# Side-chain swaps in a nanobody designed against TrfB

The target comes from a *Xenorhabdus vietnamensis* protein containing a TrfB transcriptional repressor domain, and the sequence used may represent only part of that protein.

Target sequence: MKMAQKRQITQDEWERILPAIKARFSDSTTEIGYSVFVKGERQIDVAAQMGVTKQNVGLASKAIWTF

The site is largely helical, with some adjoining loop residues, and mixes charged, polar and hydrophobic side chains. The binder is a 125-residue nanobody (VHH) that approaches it through the loops CDR1, CDR2 and CDR3.

Starting nanobody sequence: QVQLVESGGGSVQAGGSLRLSCAASGSISNIYIMGWFRQAPGKEREGVAALRVHIGTTYYANSVKGRFTVSLDNAKNTVYLQMNSLKPEDTALYYCAAADRPVKGPLRPSAYDYWGQGTQVTVSA

Predicted starting complex, target first:
């Protein structure tokens, strides 16, 4: 079992904040936030899935986490 | 692997309504988006409506806004397309499609990996 702590959000928490996230961020950024924080996907894997850079995924993730 | 099965197609007079269903099965836990596409004879397949499963956002082609509604029943893993105020130009073979990754172009056919066999919708004047 990995000891590293991930930034994660439960599905219930996601549903509560989702309207505010959608009001602030693009659909792409919102989907990235779901993949990273709710599903726990690694940023590099999300980047590959979407055909964008890991830097793009990192910026989107940070924007949502600090929101 | 995801399997998609459309149903609900048929013939209707202009002004009528139909509801299409698309049941998803297989490895469906990671479906991010489901969409409806249509293709009339001699034309390119075009996006009609789409729904992002995890964030609830819906998208519509301009030609169908206000007349068509896409919705999802998570309990049945089924997406619906309610088509109201149908016109002869809506006549086409309608396809359900899905992707198991986040996508940028929800109404672009190239964004989708899984496709149904299609269901025919015919609208007579």
């Amino acid at each position: 079992m990995k000891m590293a702590q991930k930034r994660q959000i439960t599905q219930d928490e996601w549903e509560r904040i989702l309207p505010a996230i959608k009001a602030r961020f693009s659909d792409s950024t919102t989907e990235i936030g779901y993949s990273v924080f709710v599903k726990g996907e690694r940023q590099i894997d999300v980047a590959a899935q979407m055909g964008v850079t890991k830097q793009n995924v990192g910026l989107a993730s940070k924007a949502i986490w600090t929101f | 692997q995801v399997q998609l099965v459309e149903s609900g197609g048929g013939s209707v007079q202009a002004g009528g309504s139909l509801r299409l269903s698309c049941a998803a099965s297989g490895s469906i836990s990671n479906i991010y988006i489901m969409g409806w596409f249509r293709q009339a004879p001699g034309k390119e397949r075009e996006g009609v409506a789409a729904l992002r499963v995890h964030i609830g956002t819906t998208y519509y082609a301009n030609s169908v806004k206000g007349r068509f509604t896409v919705s999802l029943d998570n309990a049945k893993n089924t997406v619906y397309l309610q088509m109201n105020s149908l016109k002869p130009e809506d006549t086409a073979l309608y396809y359900c499609a899905a992707a198991d990754r986040p996508v940028k172009g929800p109404l672009r056919p190239s964004a989708y990996d899984y496709w149904g066999q299609g269901t025919q919708v015919t609208v007579s004047a």

Every structure and binding outcome described here is a computational prediction, not a measurement. Residues are numbered sequentially along each chain, without an antibody numbering scheme. All swaps are in the nanobody, and each design is compared with the parent sequence, meaning the best one found up to that point.

## 1. Asn30Glu, Arg52Gln, Pro102Glu

With Asn30Glu, Arg52Gln and Pro102Glu, predicted affinity decreases, and the nanobody cannot be placed reliably. In the parent sequence, Asn30 (CDR1) hydrogen-bonds to target Lys39, Arg52 (CDR2) forms a salt bridge with target Glu31, and Pro102 (CDR3) rests against target Met50. Removing a positive charge and adding negative ones may suit the surface around Glu31 poorly.

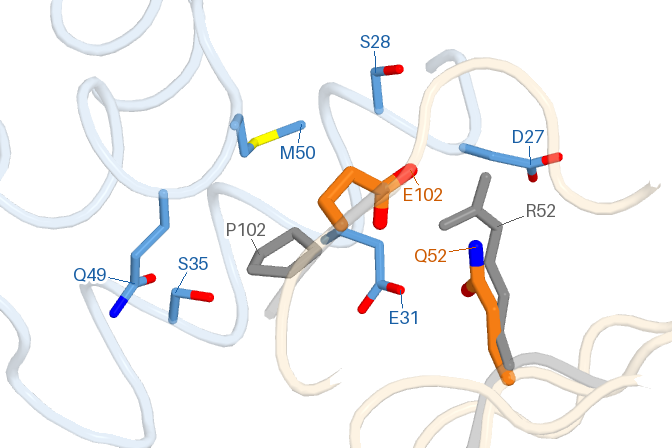
Pro102Glu and Arg52Gln overlaid near target Asp27, Glu31 and Met50, with old side chains in gray, new ones in orange and target residues in blue. These views use one predicted model apiece and draw its polar contacts as dashes; some don't hold up in repeat predictions, and the text doesn't count them.

## 2. Tyr32Glu, Thr57Arg, Tyr59Phe, Arg101Lys

Together, Tyr32Glu, Thr57Arg, Tyr59Phe and Arg101Lys are predicted to impair binding. No dependable pose emerges. The parent's Tyr32 (CDR1) and Tyr59 (CDR2) hydrogen-bond to target Ser35 and Asp27, respectively, and Arg101 (CDR3) bonds to the backbone of target Gln49. Phenylalanine lacks the hydroxyl for the Asp27 bond, and Glu32 might be repelled by nearby target acids.

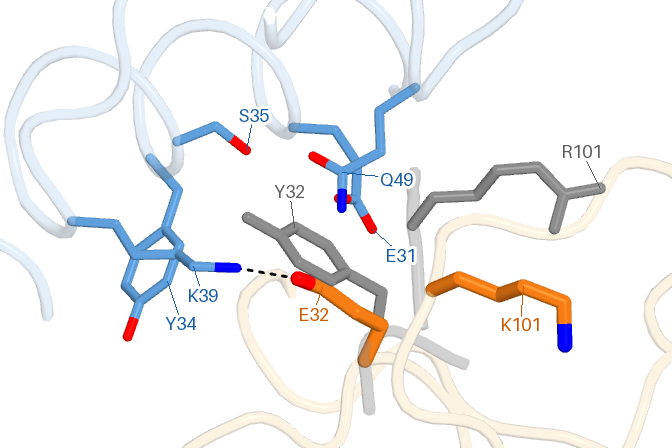
Tyr32Glu and Arg101Lys with target Glu31, Tyr34, Ser35 and Gln49.

## 3. Ser29Glu, Arg52Lys, Arg101Tyr

Ser29Glu, Arg52Lys and Arg101Tyr decrease predicted affinity and leave the binding geometry uncertain. The parent's Ser29 (CDR1) reaches target Lys39 through a backbone hydrogen bond, which a new side chain need not strengthen. Lys52 keeps arginine's charge but loses its broad hydrogen-bonding group, while Tyr101 may fail to reproduce the bond to target Gln49.

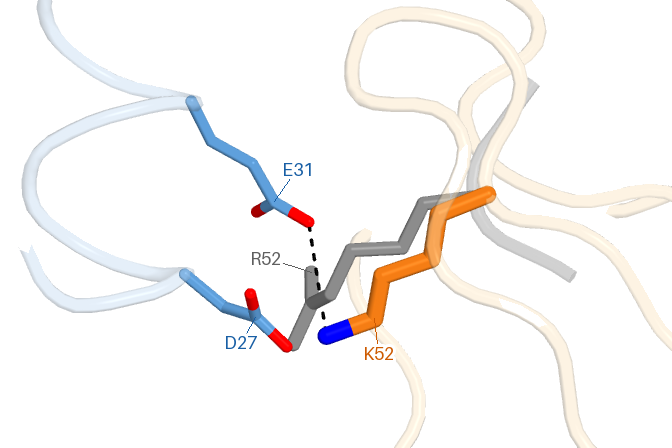
Arg52Lys beside target Asp27 and Glu31.

## 4. His54Tyr, Lys104Tyr, Gly105Leu, Pro106Val

The combination of His54Tyr, Lys104Tyr, Gly105Leu and Pro106Val is predicted to impair binding, and its pose is unresolved. Of the original residues, only His54 (CDR2) is firmly engaged, lying against target Tyr34 and hydrogen-bonding to it. Tyrosine may be too long there, or replacing the glycine and proline may reshape CDR3.

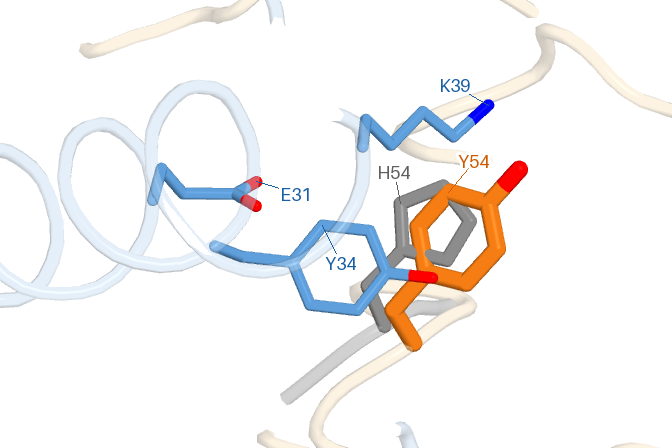
His54Tyr overlaid near target Glu31, Tyr34 and Lys39.

## 5. Ser29Asp, Asn30Glu, Thr57Arg

Predicted affinity decreases with Ser29Asp, Asn30Glu and Thr57Arg. Acids at positions 29 and 30 could in principle pair with target Lys39, as could arginine with target Asp27, but no trustworthy complex is obtained. Thr57 (CDR2) only grazes target Lys22 and Asp27, and a long cation there might crowd or repel the lysine.

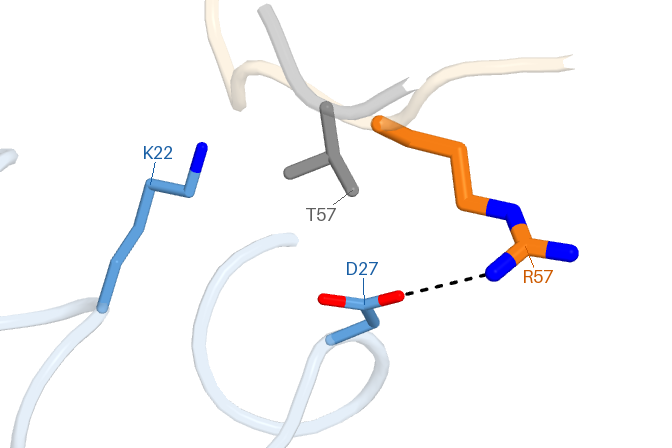
Thr57Arg with target Lys22 and Asp27.

## 6. Ile55Trp, Thr57Asp, Pro102His, Lys104Val

Ile55Trp, Thr57Asp, Pro102His and Lys104Val leave predicted affinity about unchanged. The pose, however, is different. The parent's Ile55 (CDR2) nestles among target Leu18, Asp27, Thr30 and Glu31, whereas Trp55 lies against target Gln5, Lys6, Arg7 and Trp65. His102 meets target Ile9 and Trp65, and Val104 meets target Ile17 and Phe67. Tryptophan may be too bulky for the original niche. These swaps are not retained.

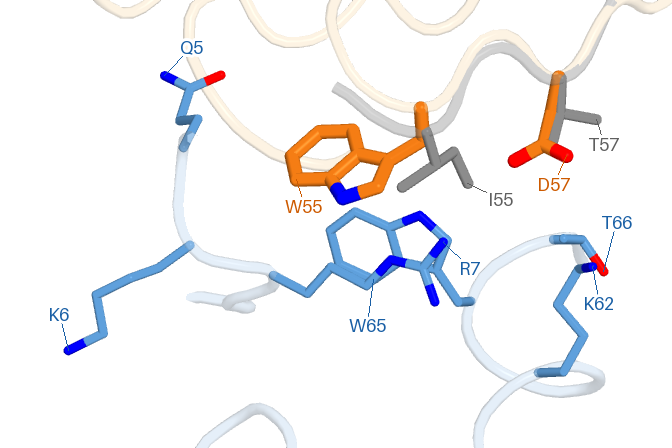
Ile55Trp and Thr57Asp overlaid near target Gln5, Lys6, Arg7, Trp65 and Thr66.

## 7. Ser29Asp, Asn30Trp, Thr57Gln, Arg101His

Introducing Ser29Asp, Asn30Trp, Thr57Gln and Arg101His is predicted to impair binding. The model finds no convincing placement. Tryptophan lacks the amide with which Asn30 bonds to target Lys39, and histidine has less reach than arginine toward target Gln49, so both CDR1 and CDR3 may lose their hold.

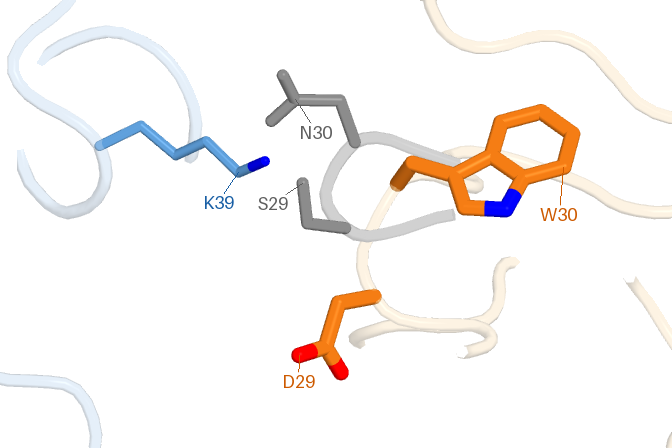
Ser29Asp and Asn30Trp overlaid beside target Lys39.

## 8. Arg52Met, Thr57Ile, Tyr59Thr

Arg52Met, Thr57Ile and Tyr59Thr, all in CDR2, decrease predicted affinity and yield no reliable complex. Methionine cannot form the salt bridge with target Glu31, and Thr59 is probably too short to reach target Asp27. With isoleucine added at 57, this charged patch is plausibly left with too few polar partners.

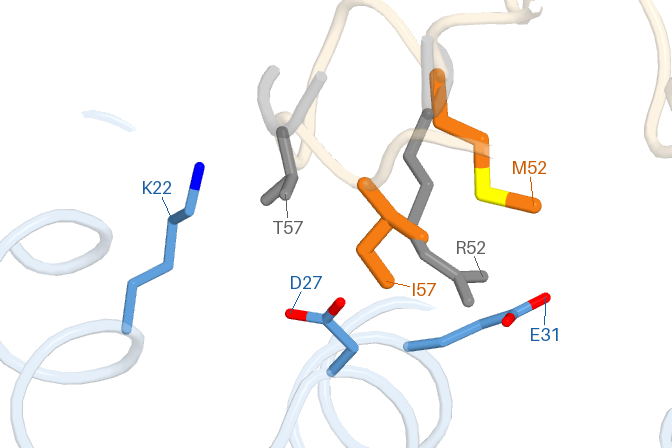
Thr57Ile and Arg52Met with target Lys22, Asp27 and Glu31.

## 9. Tyr32Phe, Arg52Phe, His54Asn, Ile55Tyr

For Tyr32Phe, Arg52Phe, His54Asn and Ile55Tyr, predicted affinity decreases and the pose is uncertain. The phenylalanines remove the groups that bond to target Ser35 and Glu31. Asn54 offers no ring to target Tyr34, and Tyr55 may overfill the space beside target Leu18. Any of these could contribute.

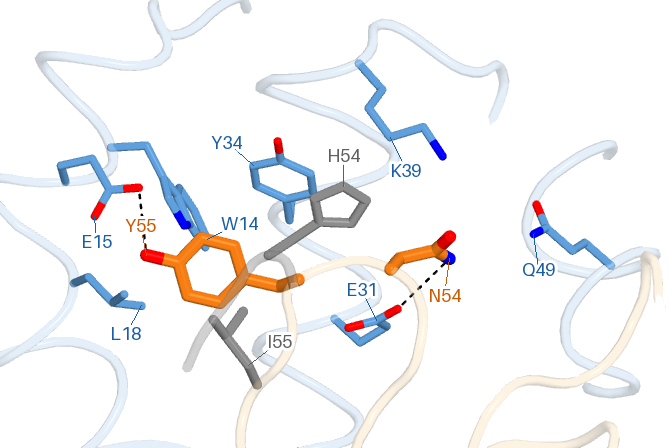
Ile55Tyr and His54Asn with target Trp14, Leu18, Glu31 and Tyr34.

## 10. Gly56Ser

The single CDR2 swap Gly56Ser is predicted to improve binding. Glycine only brushes target Lys22, whereas serine engages it through a backbone hydrogen bond. Because the bond involves the backbone, the benefit may come from steadying the loop in a suitable conformation. This design becomes the parent sequence.

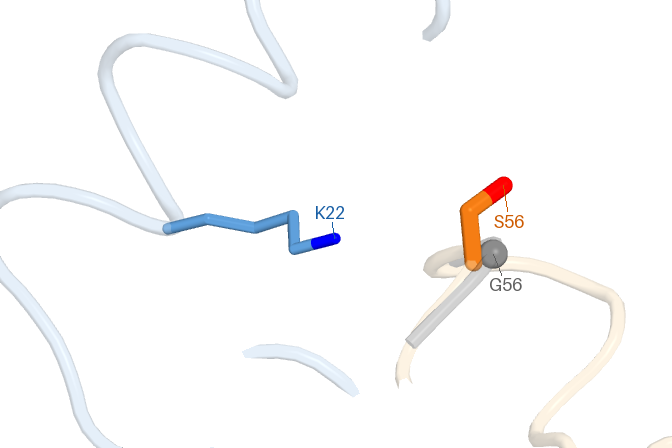
Gly56Ser beside target Lys22.

## 11. Tyr32Arg, His54Phe, Thr57Ser

With Tyr32Arg, His54Phe and Thr57Ser, predicted affinity increases. Arg32 preserves tyrosine's contacts with target Tyr34 and Ser35 and adds salt bridges to target Glu31 and Glu41, while Arg52 loses its bridge to Glu31. Phe54 gives up the hydrogen bond to Tyr34 but still lies against it and keeps a backbone bond to target Trp14. Where Thr57 simply leaned on target Asp27, Ser57 hydrogen-bonds to both Asp27 and Lys22.

Better charge pairing and polar fit probably contribute, although the individual effects cannot be separated. All three swaps are carried forward.

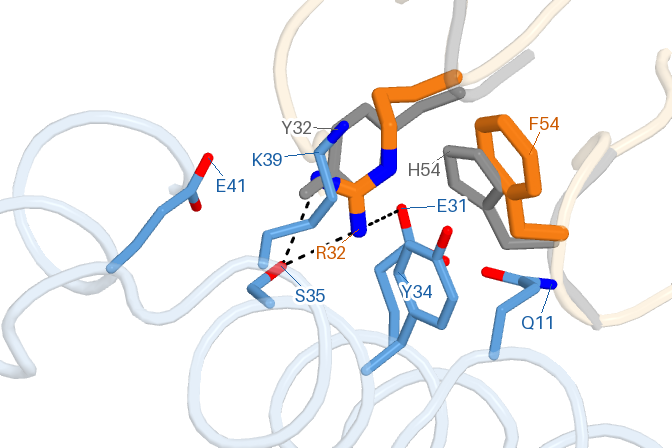
Tyr32Arg and His54Phe with target Glu31, Tyr34, Ser35 and Glu41.

## 12. Tyr59Phe, Pro102Ala, Lys104Arg

Tyr59Phe, Pro102Ala and Lys104Arg are predicted to impair binding. Phe59 still touches target Asp27 but cannot hydrogen-bond to it. Ala102 keeps contact with target Met50 while losing proline's contacts with target Glu31 and Gln49. The bonds from Phe54 to target Trp14 and from Ser57 to target Lys22 also disappear. These losses apparently outweigh a new bond from Arg104 to the backbone of target Gly51 and the restored bridge between Arg52 and Glu31.

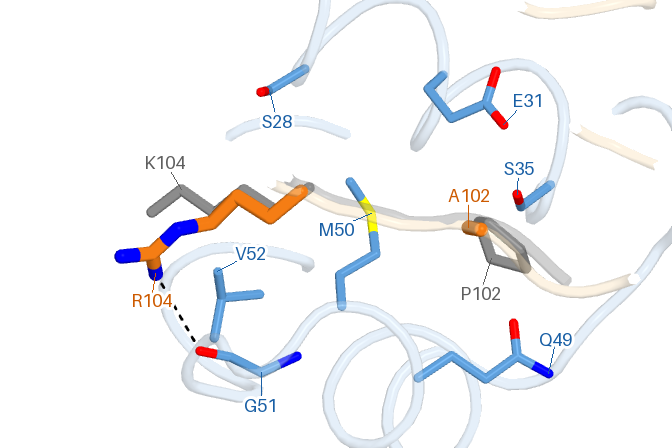
Pro102Ala and Lys104Arg with target Glu31, Gln49, Met50, Gly51 and Val52.

## 13. Arg32Ile, Phe54Trp, Lys104Met

Predicted affinity decreases sharply with Arg32Ile, Phe54Trp and Lys104Met, and the complex is no longer modelled with confidence. Isoleucine can supply neither arginine's salt bridges to target Glu31 and Glu41 nor its hydrogen bond to target Ser35. Tryptophan may also crowd target Tyr34. Methionine seems a milder change beside target Met50 and Val52, but is not tested alone.

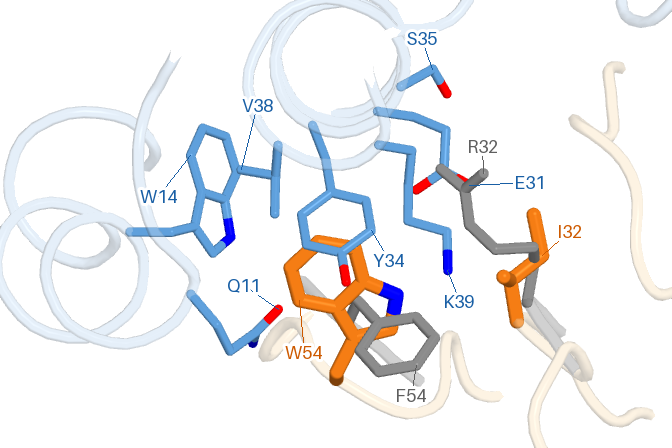
Phe54Trp and Arg32Ile overlaid near target Trp14, Glu31, Tyr34 and Ser35.

## 14. Val103Phe

On its own, Val103Phe in CDR3 decreases predicted affinity. Valine makes marginal contact with target Met50, and phenylalanine does little more with target Gln49. Elsewhere, Arg32 loses its packing against target Tyr34 and Lys104 against target Val52, although Arg52 regains its bridge to target Glu31. The larger ring may unsettle neighboring contacts without finding a pocket of its own.

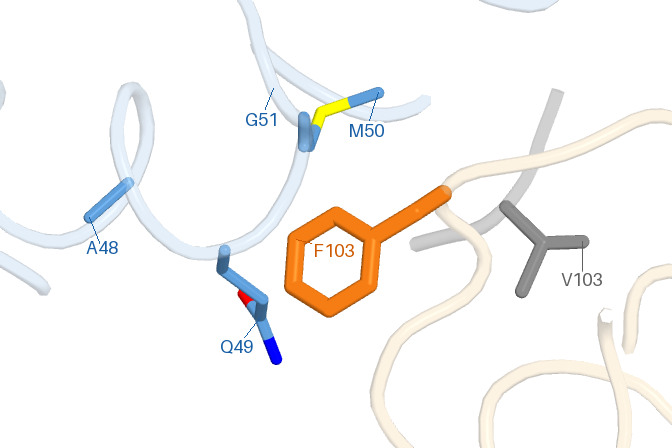
Val103Phe overlaid near target Ala48, Gln49, Met50 and Gly51.

## 15. Ser56Arg, Ala111Val

Pairing Ser56Arg with Ala111Val is predicted to improve binding. Arg56 keeps the backbone bond to target Lys22 and extends to a salt bridge with target Glu15. Position 111 in CDR3 has no consistent target contact before or after, so the bridge is the likelier explanation, though an indirect effect of valine remains possible. Both swaps enter the parent sequence.

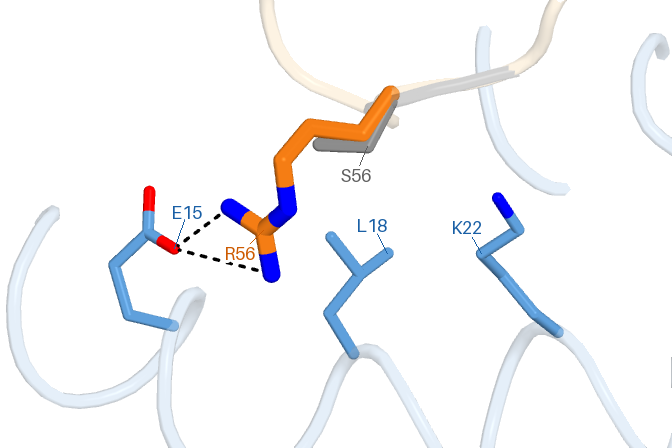
Ser56Arg with target Glu15, Leu18 and Lys22.

## 16. Ile31Val, Met34Leu, Lys104Leu, Pro109Ala

Ile31Val, Met34Leu, Lys104Leu and Pro109Ala increase predicted affinity. In this parent, Lys104 only skims target Ser28, Met50 and Val52, whereas leucine settles against Met50 and Val52, a natural match for their nonpolar side chains. The other swapped positions, in CDR1 and CDR3, make no lasting target contact but could influence loop shape. The gain comes even though Arg32 loses its bridge to target Glu41 and its packing against target Ser35. All four swaps are kept.

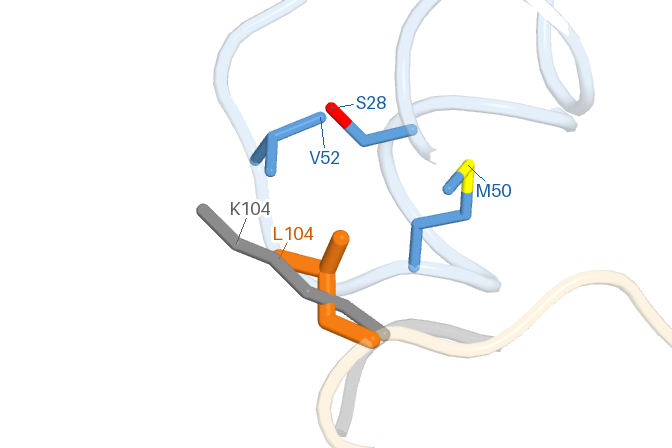
Lys104Leu with target Ser28, Met50 and Val52.

## 17. Arg32Glu, Ile55Leu

Arg32Glu and Ile55Leu are predicted to impair binding severely, leaving no credible pose. The charge reversal puts an acid where arginine paired with target Glu31, making repulsion a likely cause. Leucine also branches differently from isoleucine and may fit less well among target Leu18, Asp27, Thr30 and Glu31.

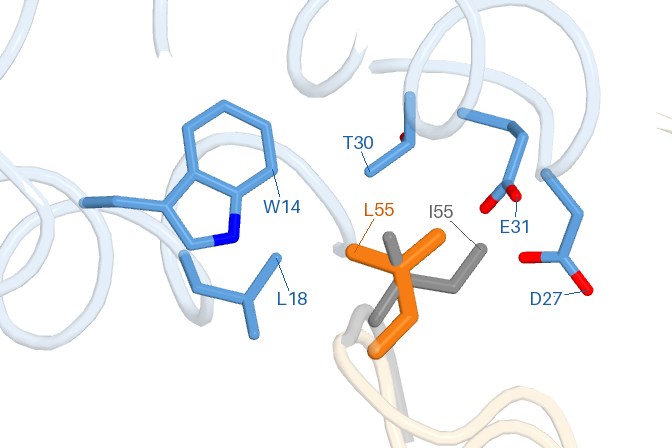
Ile55Leu overlaid near target Leu18, Asp27, Thr30 and Glu31.

## 18. Val103Ala, Gly105Arg, Pro106Val

Predicted affinity is essentially unchanged by Val103Ala, Gly105Arg and Pro106Val. Position 103 remains peripheral, and positions 105 and 106 still form no persistent contact. Arg32 recovers its bridge to target Glu41, while Arg101 loses its bond to the backbone of target Gln49, changes that may offset each other. The parent sequence stands.

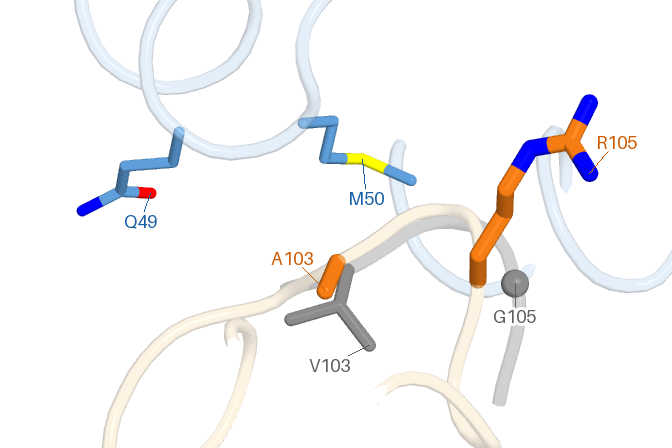
Val103Ala and Gly105Arg with target Gln49 and Met50.

## 19. Val103Ala

Val103Ala alone has no appreciable effect on predicted affinity. Alanine only grazes target Gln49 and Met50. Arg52 gains contact with target Glu31, while Tyr59 loses its packing against target Asp27 and Arg101 its bond to Gln49. Position 103 appears to tolerate a smaller side chain without benefiting, and the swap is not adopted.

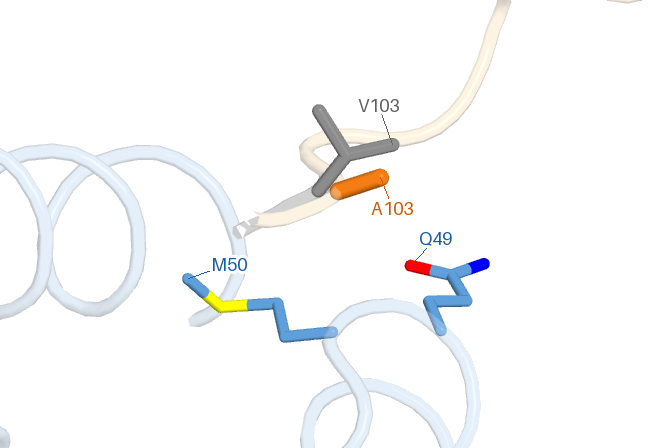
Val103Ala beside target Gln49 and Met50.

## The best design and what the target favors

Design 16 is the best overall, with a confidently modelled interface and much higher predicted affinity than the starting nanobody. It carries Ile31Val, Tyr32Arg, Met34Leu, His54Phe, Gly56Arg (by way of serine), Thr57Ser, Lys104Leu, Pro109Ala and Ala111Val.

Final nanobody sequence: QVQLVESGGGSVQAGGSLRLSCAASGSISNVRILGWFRQAPGKEREGVAALRVFIRSTYYANSVKGRFTVSLDNAKNTVYLQMNSLKPEDTALYYCAAADRPVLGPLRASVYDYWGQGTQVTVSA

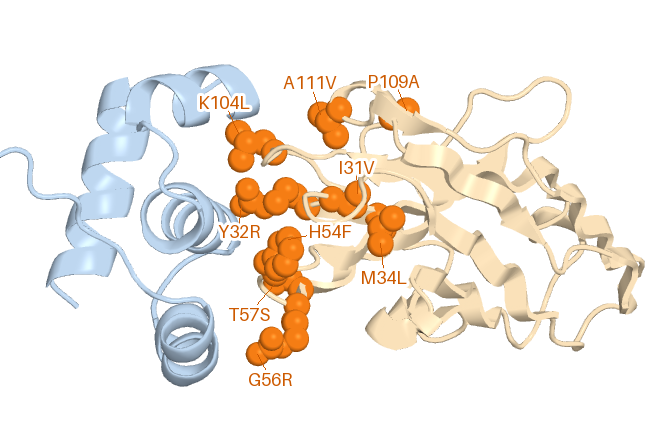
The final complex, with the target in pale blue, the nanobody in pale orange and side chains that differ from the start as orange spheres.

Most swaps were made in groups, so preferences at individual positions are largely inferred. In CDR1, the predictions favor arginine at 32, which pairs with target Glu31 and contacts target Tyr34 and Ser35, and a modest polar residue, Asn30, toward target Lys39.

CDR2 carries much of the interface. The favored pattern is a phenylalanine ring at 54 against target Tyr34, isoleucine at 55 between target Leu18 and Thr30, and arginine at 56 reaching target Glu15. Hydroxyl groups on Ser57 and Tyr59 bond to target Asp27, while target Lys22 is held by Ser57 and the backbone at 55 and 56. Arg52 is retained, and every design replacing it fares worse, yet its salt bridge does not track the predicted gains.

In CDR3, the predictions favor Arg101 against target Gln49, with nonpolar Pro102 and Leu104 covering target Met50 and Leu104 also reaching target Val52.

The predictions weigh against acids at 29, 30 and 32, loss of the positive charge at 32 or the hydroxyl at 59, and added bulk at 55 and 103. Overall, they favor positive charges that reach the target's glutamates, hydroxyls near its Asp27 and Lys22, and moderately sized hydrophobic side chains on its nonpolar patches.